# Nanobody variants against a Bacillaceae LysR family transcriptional regulator

Target sequence: MNYERLKTFIAVAEKNSFSEAAKILYVTQPTITSQIKSLEEELNTKLFERTTKKVEMTQSAKILLKYAREIVQMNDSARKEITDMESTTYGDLGMGCSLTIGEYILP

Starting nanobody, numbered sequentially along the chain: QVQLQESGGGLVQAGGSLKLSCTASGLTYRISYMGWFRQIARKKREFVASISWIVGGTNYLDSVKGRFIISRDDAKNTLYLQMNSLKPEDTAVYYCAAMLDFDNPEEEESYDYWGQGTQVTVSS

The predicted pose of the binder on its target:
Amino acid sequence: MNYERLKTFIAVAEKNSFSEAAKILYVTQPTITSQIKSLEEELNTKLFERTTKKVEMTQSAKILLKYAREIVQMNDSARKEITDMESTTYGDLGMGCSLTIGEYILP
Amino acid sequence: QVQLQESGGGLVQAGGSLKLSCTASGLTYRISYMGWFRQIARKKREFVASISWIVGGTNYLDSVKGRFIISRDDAKNTLYLQMNSLKPEDTAVYYCAAMLDFDNPEEEESYDYWGQGTQVTVSS
């Protein structure tokens, strides 16, 4: 399962809204729809049901949400551990530099 | 186990600003959501704001929307609450909270770990 599709799925699931997910992820709503459709095709199941008023998770989506969060969290933790190791190695060279990032790296 | 440590509380005049911080330590890779709650006297803790630790989506109590800004720093495992245009009714003990398994991010019962609280007092 593709990391970006899982993040899209999580954003839709947490807000029960394709438009809110688009805002959170800084993409268009058609992009969100396409990524969810691709994930549904990969899994051969529906993840969301749309009524005229609501987006609701299917039972498959409720199962997926737990695992999708763990997959994304583990990916992000691996990246952070690598980044932290390189920062420690740089600081250990005794250059007097520490990467205190006062600027956020936006997800 | 996750440990949470709040800081940044204090006394401020109405209309002023404060920035609260909450540093998470321990098994933090399991955190799905973090949030701020506040408590006046012995009342039930009131939801203030929350943020998804995975995708960054936010939620706010209606009365603080536009005045308070929740944010995070992944490198420091730190949650922030920027509180602007403070009012006397914002006076409370503010608690940081962390959720492991996703549930309703506005409900106190959804959060598994809590800090000790930091006092915010807004004088008129």

All structures and changes in binding described here were computed, and none were measured.

## CDR1 and the CDR2 loop

The first variant was S32Q in the binder's CDR1, where Ser32 hydrogen-bonded to and packed against target Arg69. It ranked about level with the start, which remained the working design. Gln32 kept the packing but lost the hydrogen bond, while binder Tyr33 gained one to target Glu14 and the Arg30 backbone one to target Gln73. Gains and losses may have cancelled out.

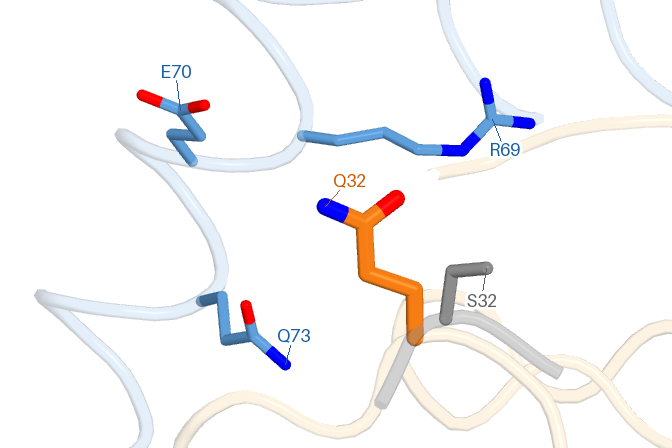
S32Q beside target Arg69, Glu70 and Gln73, with the old side chain gray, the new one orange and target residues blue. Dashes in these pictures mark polar contacts in a single prediction; the description keeps to bonds found in a majority of the models.

T58P changed a CDR2 residue whose backbone hydrogen-bonded to target Lys15. The variant scored below the working design and had no reliable pose. Proline lacks an amide hydrogen and restricts the backbone, so it may have disturbed that part of the loop.

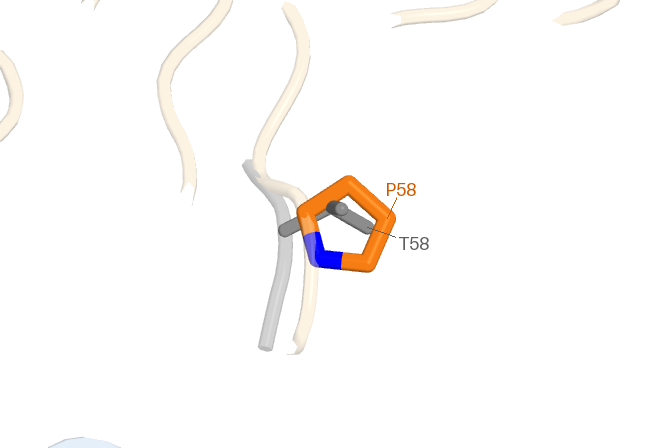
T58P laid onto the earlier pose, with no target residue close enough to draw.

In Y29F/V55I, binder Tyr29 had only grazed target Gln73 and Ser77, whereas Val55 packed against target Lys7, Ile10, Ala11 and Ile24. The pair ranked worse, and its placement was uncertain. An extra carbon might have crowded the valine's site, though the lost tyrosine hydroxyl could also have mattered.

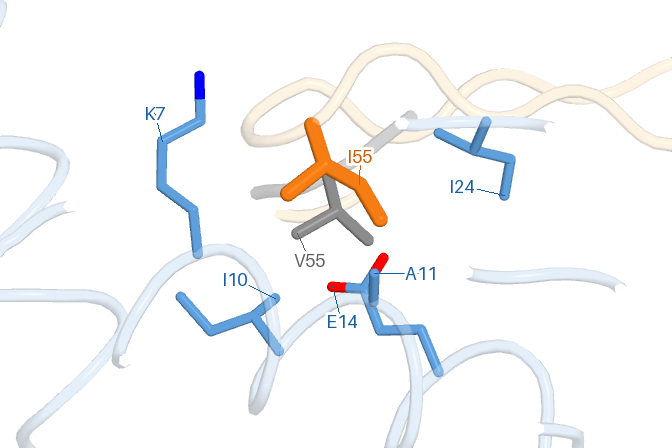
V55I among target Lys7, Ile10, Ala11, Glu14 and Ile24.

S32Y/G57Y replaced the serine bonded to target Arg69 and a glycine that brushed target Ile24. This variant scored far below the working design, with no dependable complex to inspect. Either ring could have been too bulky for a place previously held by a tiny residue.

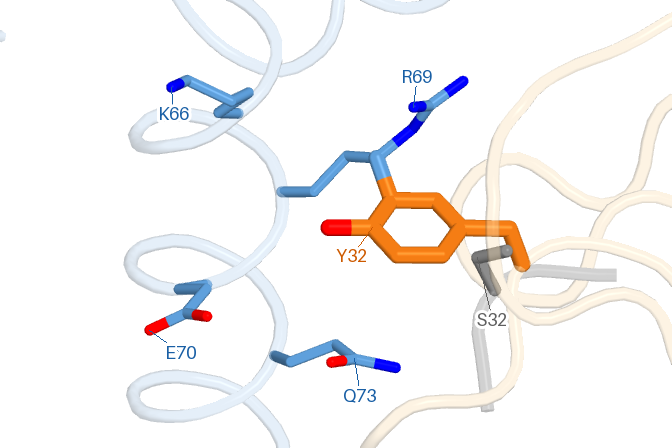
S32Y near target Lys66, Arg69, Glu70 and Gln73.

S32A/G56D altered the same serine along with binder Gly56, also in faint contact with target Ile24. It ranked far worse and could not be placed with confidence. Alanine gave up the serine's hydroxyl, and aspartate brought a charge near a hydrophobic residue, but the two effects could not be separated.

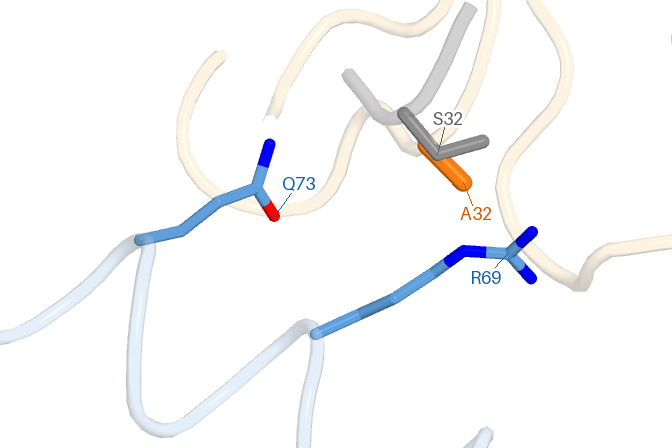
S32A near target Arg69 and Gln73.

S52T/I54R/G57R changed Gly57 and two more binder residues: Ser52, hydrogen-bonded to target Glu14, and Ile54, packed against target Ile10, Arg69, Val72 and Gln73. The result was a far worse rank and an unresolved pose. Arginine at 54 was a plausible cause, since it would put a positive charge on a partly hydrophobic patch beside Arg69.

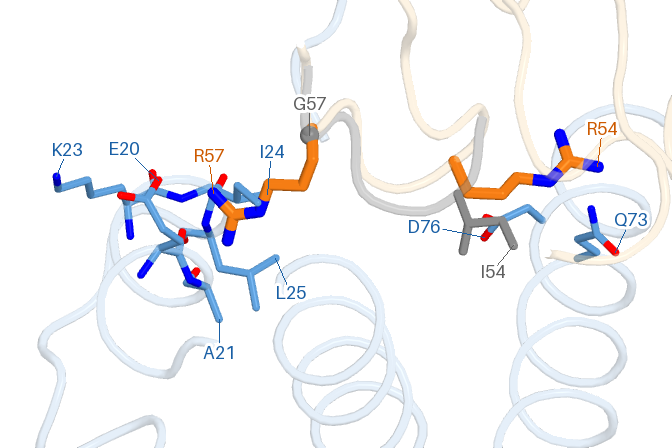
I54R and G57R laid onto the earlier pose, with target residues including Glu20, Ile24, Gln73 and Asp76.

G56N/G57F replaced both binder glycines at the edge of target Ile24. It scored below the working design, again without a trustworthy pose. Glycine allows backbone angles that other residues find costly, and the loop may have depended on that freedom.

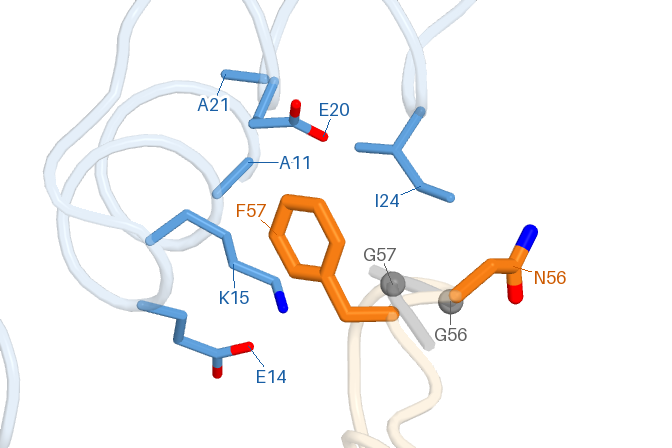
G56N and G57F near target Ala11, Glu14, Lys15 and Ile24.

## The helix carrying Glu14 and Lys15

Y33D/V55L exchanged the binder tyrosine lying against target Glu14 and the valine on the patch around target Ile10 and Ala11. The variant ranked far worse, and no convincing pose emerged. Aspartate would have set like charges together at Glu14, and leucine may have been too long for the valine's place.

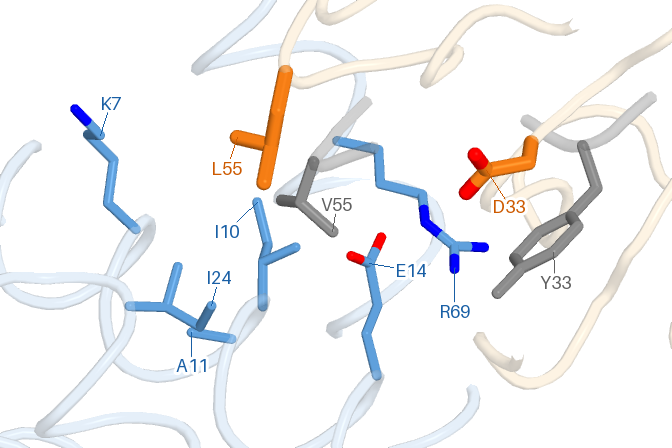
Y33D and V55L with target Lys7, Ile10, Ala11, Glu14, Ile24 and Arg69.

N59W/E107R paired a mutation at binder Asn59, which hydrogen-bonded to target Lys15, with one at CDR3 Glu107, which had no stable target contact. It scored far above the start and became the working design. Trp59 packed against both Glu14 and Lys15, and a broad ring can cover the aliphatic stems of such residues while leaving their charges exposed.

Binder Tyr33 also gained hydrogen bonds to target Glu14 and Arg69, although Ser52 lost its bond to Glu14 and Val55 drew away from Ala11 and Ile24. Arg107 made no steady contact, which made tryptophan the likelier contributor, but neither mutation was tested alone.

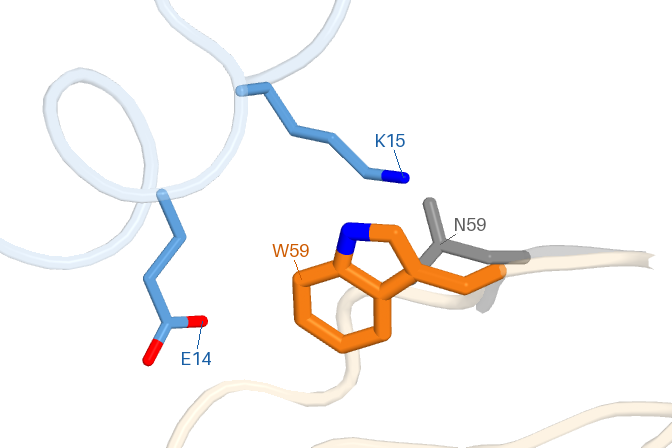
N59W beside target Glu14 and Lys15.

## The surface around Arg69

S32Q/T58E/F102Y was built on this new background. Binder Ser32 now barely reached target Gln73, Thr58 retained its backbone bond to Lys15, and CDR3 Phe102 lay against Arg69 and Gln73. The variant ranked worse. Glu58 preserved the backbone bond, and both Gln32 and Tyr102 packed on Arg69. However, binder Tyr33 lost its bond to Arg69 and Ile54 lost its packing on Ile10 and Arg69, which may have outweighed the new contact.

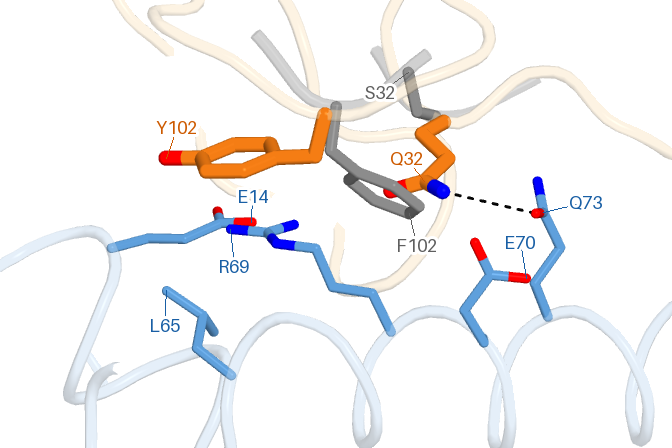
S32Q and F102Y with target Glu14, Leu65, Arg69, Glu70 and Gln73.

I54V/F102Y combined the same CDR3 mutation with a shortening of binder Ile54, then resting on target Ile10 and Arg69. It scored below the working design. Val54 touched Val72 instead, and Tyr102 kept Arg69 but not Gln73. Binder Ser52 and Val55 recovered their contacts with Glu14 and Ala11, so the contacts gave no clear explanation.

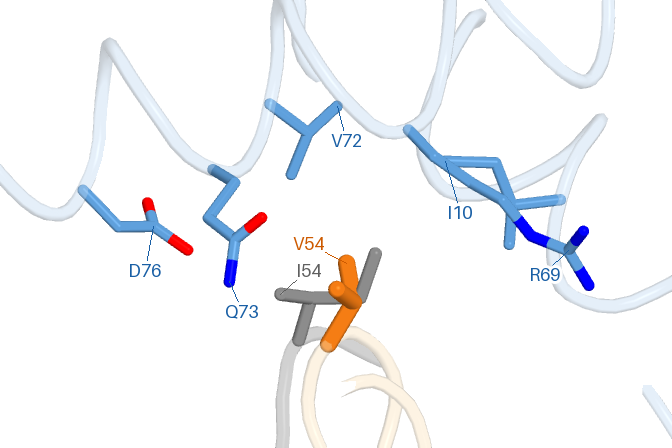
I54V near target Ile10, Arg69, Val72, Gln73 and Asp76.

S32Q/Y33F/F102Y revisited binder positions 32 and 102 while removing the hydroxyl from Tyr33, which packed on target Glu14 and hydrogen-bonded to Glu14 and Arg69. This combination ranked better and took over as the working design. Gln32 hydrogen-bonded to Arg69 and Gln73, Phe33 stayed against Glu14, and Tyr102 packed on Glu14, Leu65 and Arg69. Binder Ser52 regained its bond to Glu14, and the Tyr29 backbone formed one to Gln73.

Gln32 and Tyr102 had both appeared in lower-ranked variants that retained Tyr33. Removing that hydroxyl may have let them settle between the target helices, although no variant isolated Y33F.

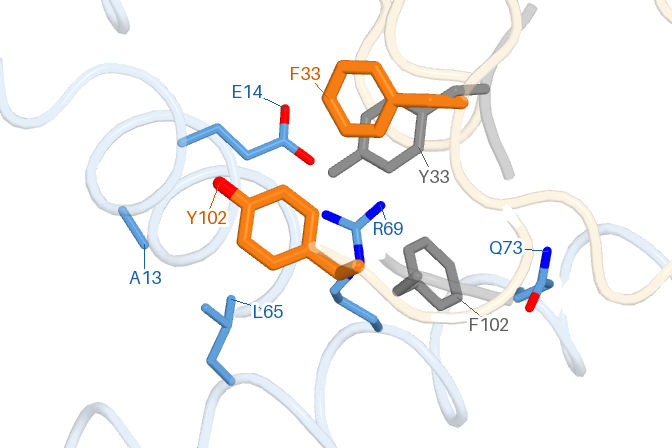
Y33F and F102Y with target Ala13, Glu14, Leu65, Arg69 and Gln73.

I54V was then tried alone, with binder Ile54 now packed against target Ile10, Val72 and Gln73. The rank was essentially unchanged, and isoleucine stayed. Valine reached the same residues, though the binder's Tyr29 backbone bond to Gln73 disappeared. In this background, a slightly smaller branched side chain seemed sufficient.

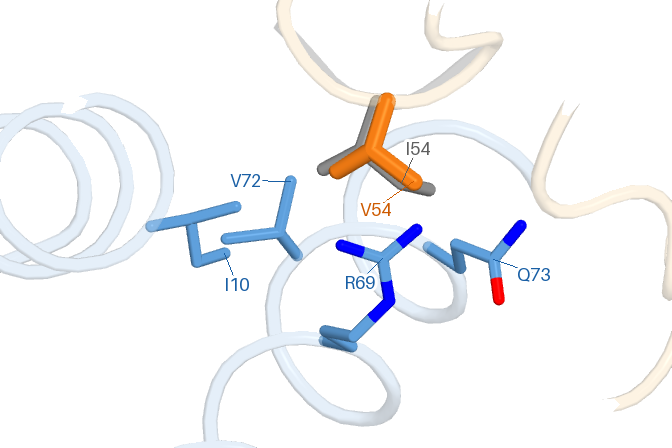
I54V against target Ile10, Arg69, Val72 and Gln73.

## Gln73 and the contacts flanking it

R30L/F33W replaced binder Arg30, in marginal contact with target Gln73, and enlarged the ring on target Glu14. The variant scored far below the working design and lacked a credible pose. Tryptophan may have been too large where phenylalanine and tyrosine had fitted, though losing the arginine could have contributed.

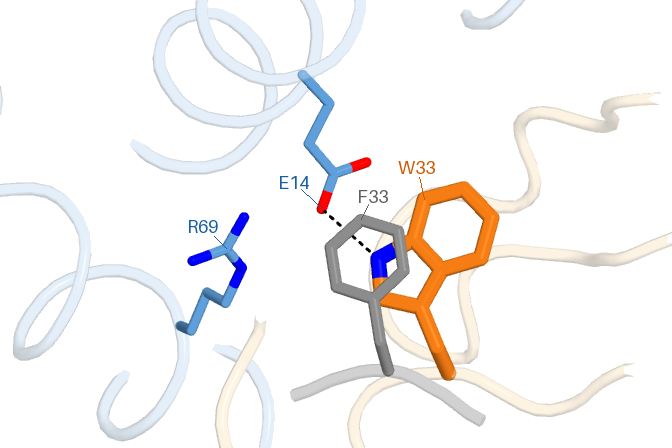
F33W near target Glu14 and Arg69.

I31A/S52R/G57Y altered binder Ile31, whose backbone hydrogen-bonded to target Gln73, along with Ser52 at Glu14 and Gly57 beside Ile24. It ranked far worse, with its position on the target left in doubt. Arginine could in principle pair with Glu14, but there may have been no room for it. Every variant replacing Gly57 had also ranked worse, always alongside other mutations.

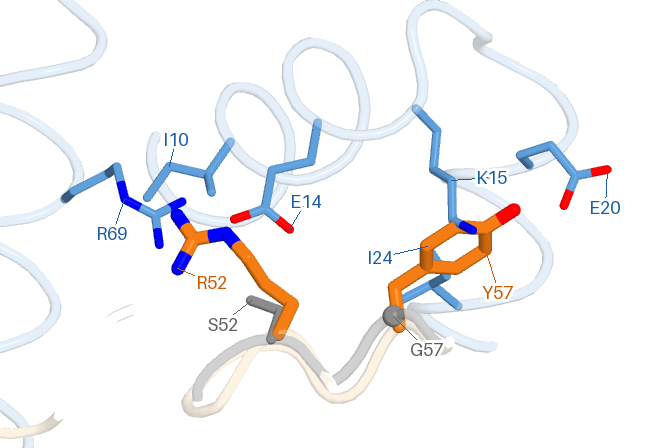
S52R and G57Y laid onto the earlier pose, with target Ile10, Glu14, Lys15, Glu20, Ile24 and Arg69.

I31L/I54S/Y102N changed binder Ile31 at target Gln73, Ile54 on Ile10, Val72 and Gln73, and Tyr102 on Glu14, Leu65 and Arg69. Together they scored far below the working design. Leu31 kept the backbone bond, but Ser54 only skimmed the surface, and Asn102 offered a hydrogen bond to Arg69 in place of the ring's packing. The small polar residues probably left too much nonpolar surface uncovered.

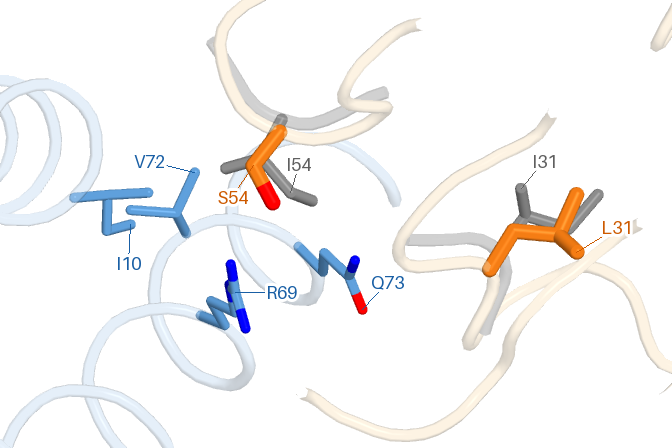
I31L and I54S with target Ile10, Arg69, Val72 and Gln73.

I31E put a charge on the binder residue whose backbone held target Gln73. It ranked worse. That bond survived, but the pose shifted: binder Ile54 left Ile10 for Arg69, and Tyr29 came against Ser77. A hydrophobic side chain at 31 may have helped position the loop.

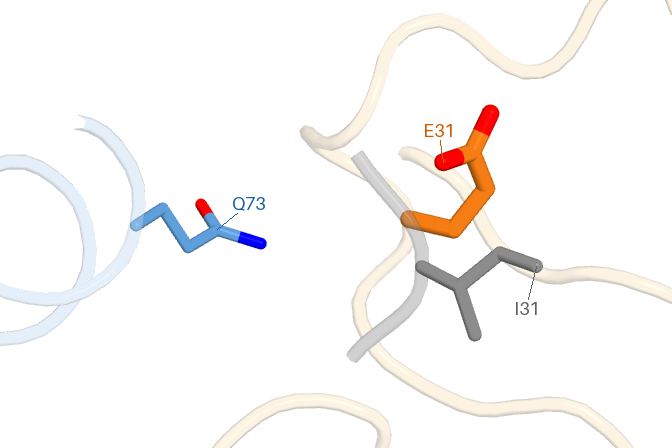
I31E beside target Gln73.

R30K/S52G/Y102R replaced binder Arg30 at the fringe of target Gln73, Ser52 bonded to Glu14, and Tyr102 across Glu14, Leu65 and Arg69. The variant scored far below the working design and gave no firm pose. Glycine removed the serine's hydroxyl, while arginine replaced a ring with a positive charge near Arg69, and either could have been costly.

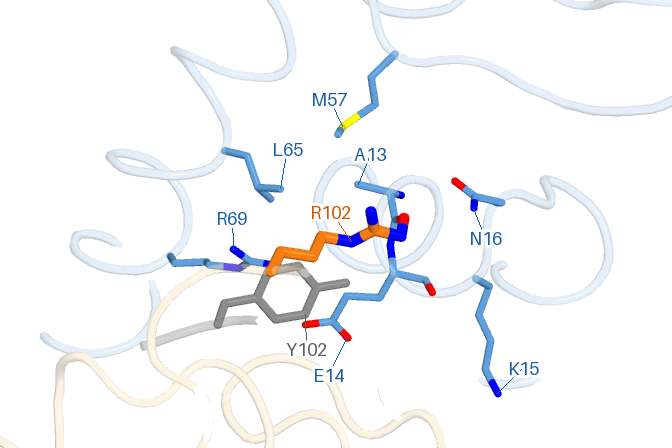
Y102R among target residues including Glu14, Lys15, Leu65 and Arg69.

I31L by itself swapped isoleucine for its isomer at the binder's backbone contact with target Gln73. It scored above the working design and was kept. The bond persisted and the pose shifted, but no new side-chain contact explained the gain. The result did suggest that I54S and Y102N had been responsible for the earlier triple variant's drop.

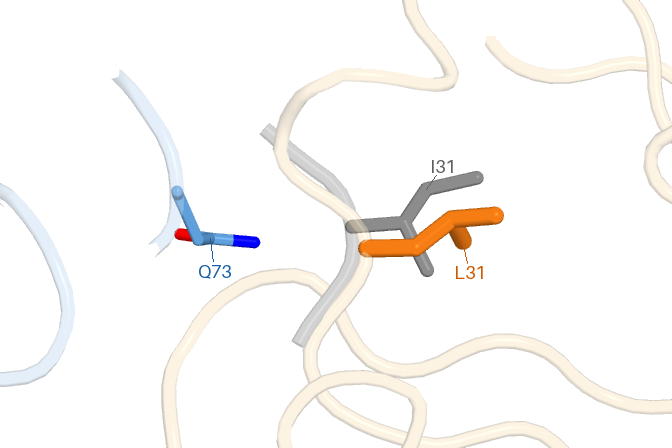
I31L beside target Gln73.

## The whole interface

The best design carried I31L/S32Q/Y33F/N59W/F102Y/E107R. It ranked far better than the start, and its interface was predicted with confidence.

Final sequence: QVQLQESGGGLVQAGGSLKLSCTASGLTYRLQFMGWFRQIARKKREFVASISWIVGGTWYLDSVKGRFIISRDDAKNTLYLQMNSLKPEDTAVYYCAAMLDYDNPEREESYDYWGQGTQVTVSS

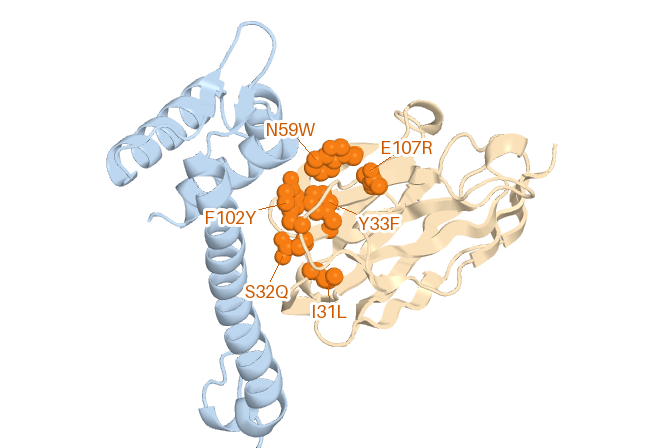
The final complex, with the target pale blue, the binder pale orange and side chains that differ from the start as orange spheres.

The predictions favored binder aromatics around target Glu14: Phe33 against it, Trp59 extending to Lys15, and Tyr102 reaching Leu65 and Arg69. They also favored compact, branched hydrophobic residues, with Ile54 on target Ile10, Val72 and Gln73, and Val55 on Lys7, Ile10 and Ala11.

The favored polar side chains were neutral, with binder Gln32 bonding to target Arg69 and Gln73, and the small Ser52 to Glu14. Binder backbone supplied further hydrogen bonds, from Tyr29 and Leu31 to Gln73, Thr58 to Lys15, and framework Ala75 to Lys80. At position 31, leucine ranked better than isoleucine, and glutamate worse.

The predictions argued against proline at binder position 58. More tentatively, because the mutations came in combinations, they disfavored replacing Gly56 or Gly57, enlarging 52 or 55, aspartate or tryptophan at 33, and charged or small polar residues at 54 and 102.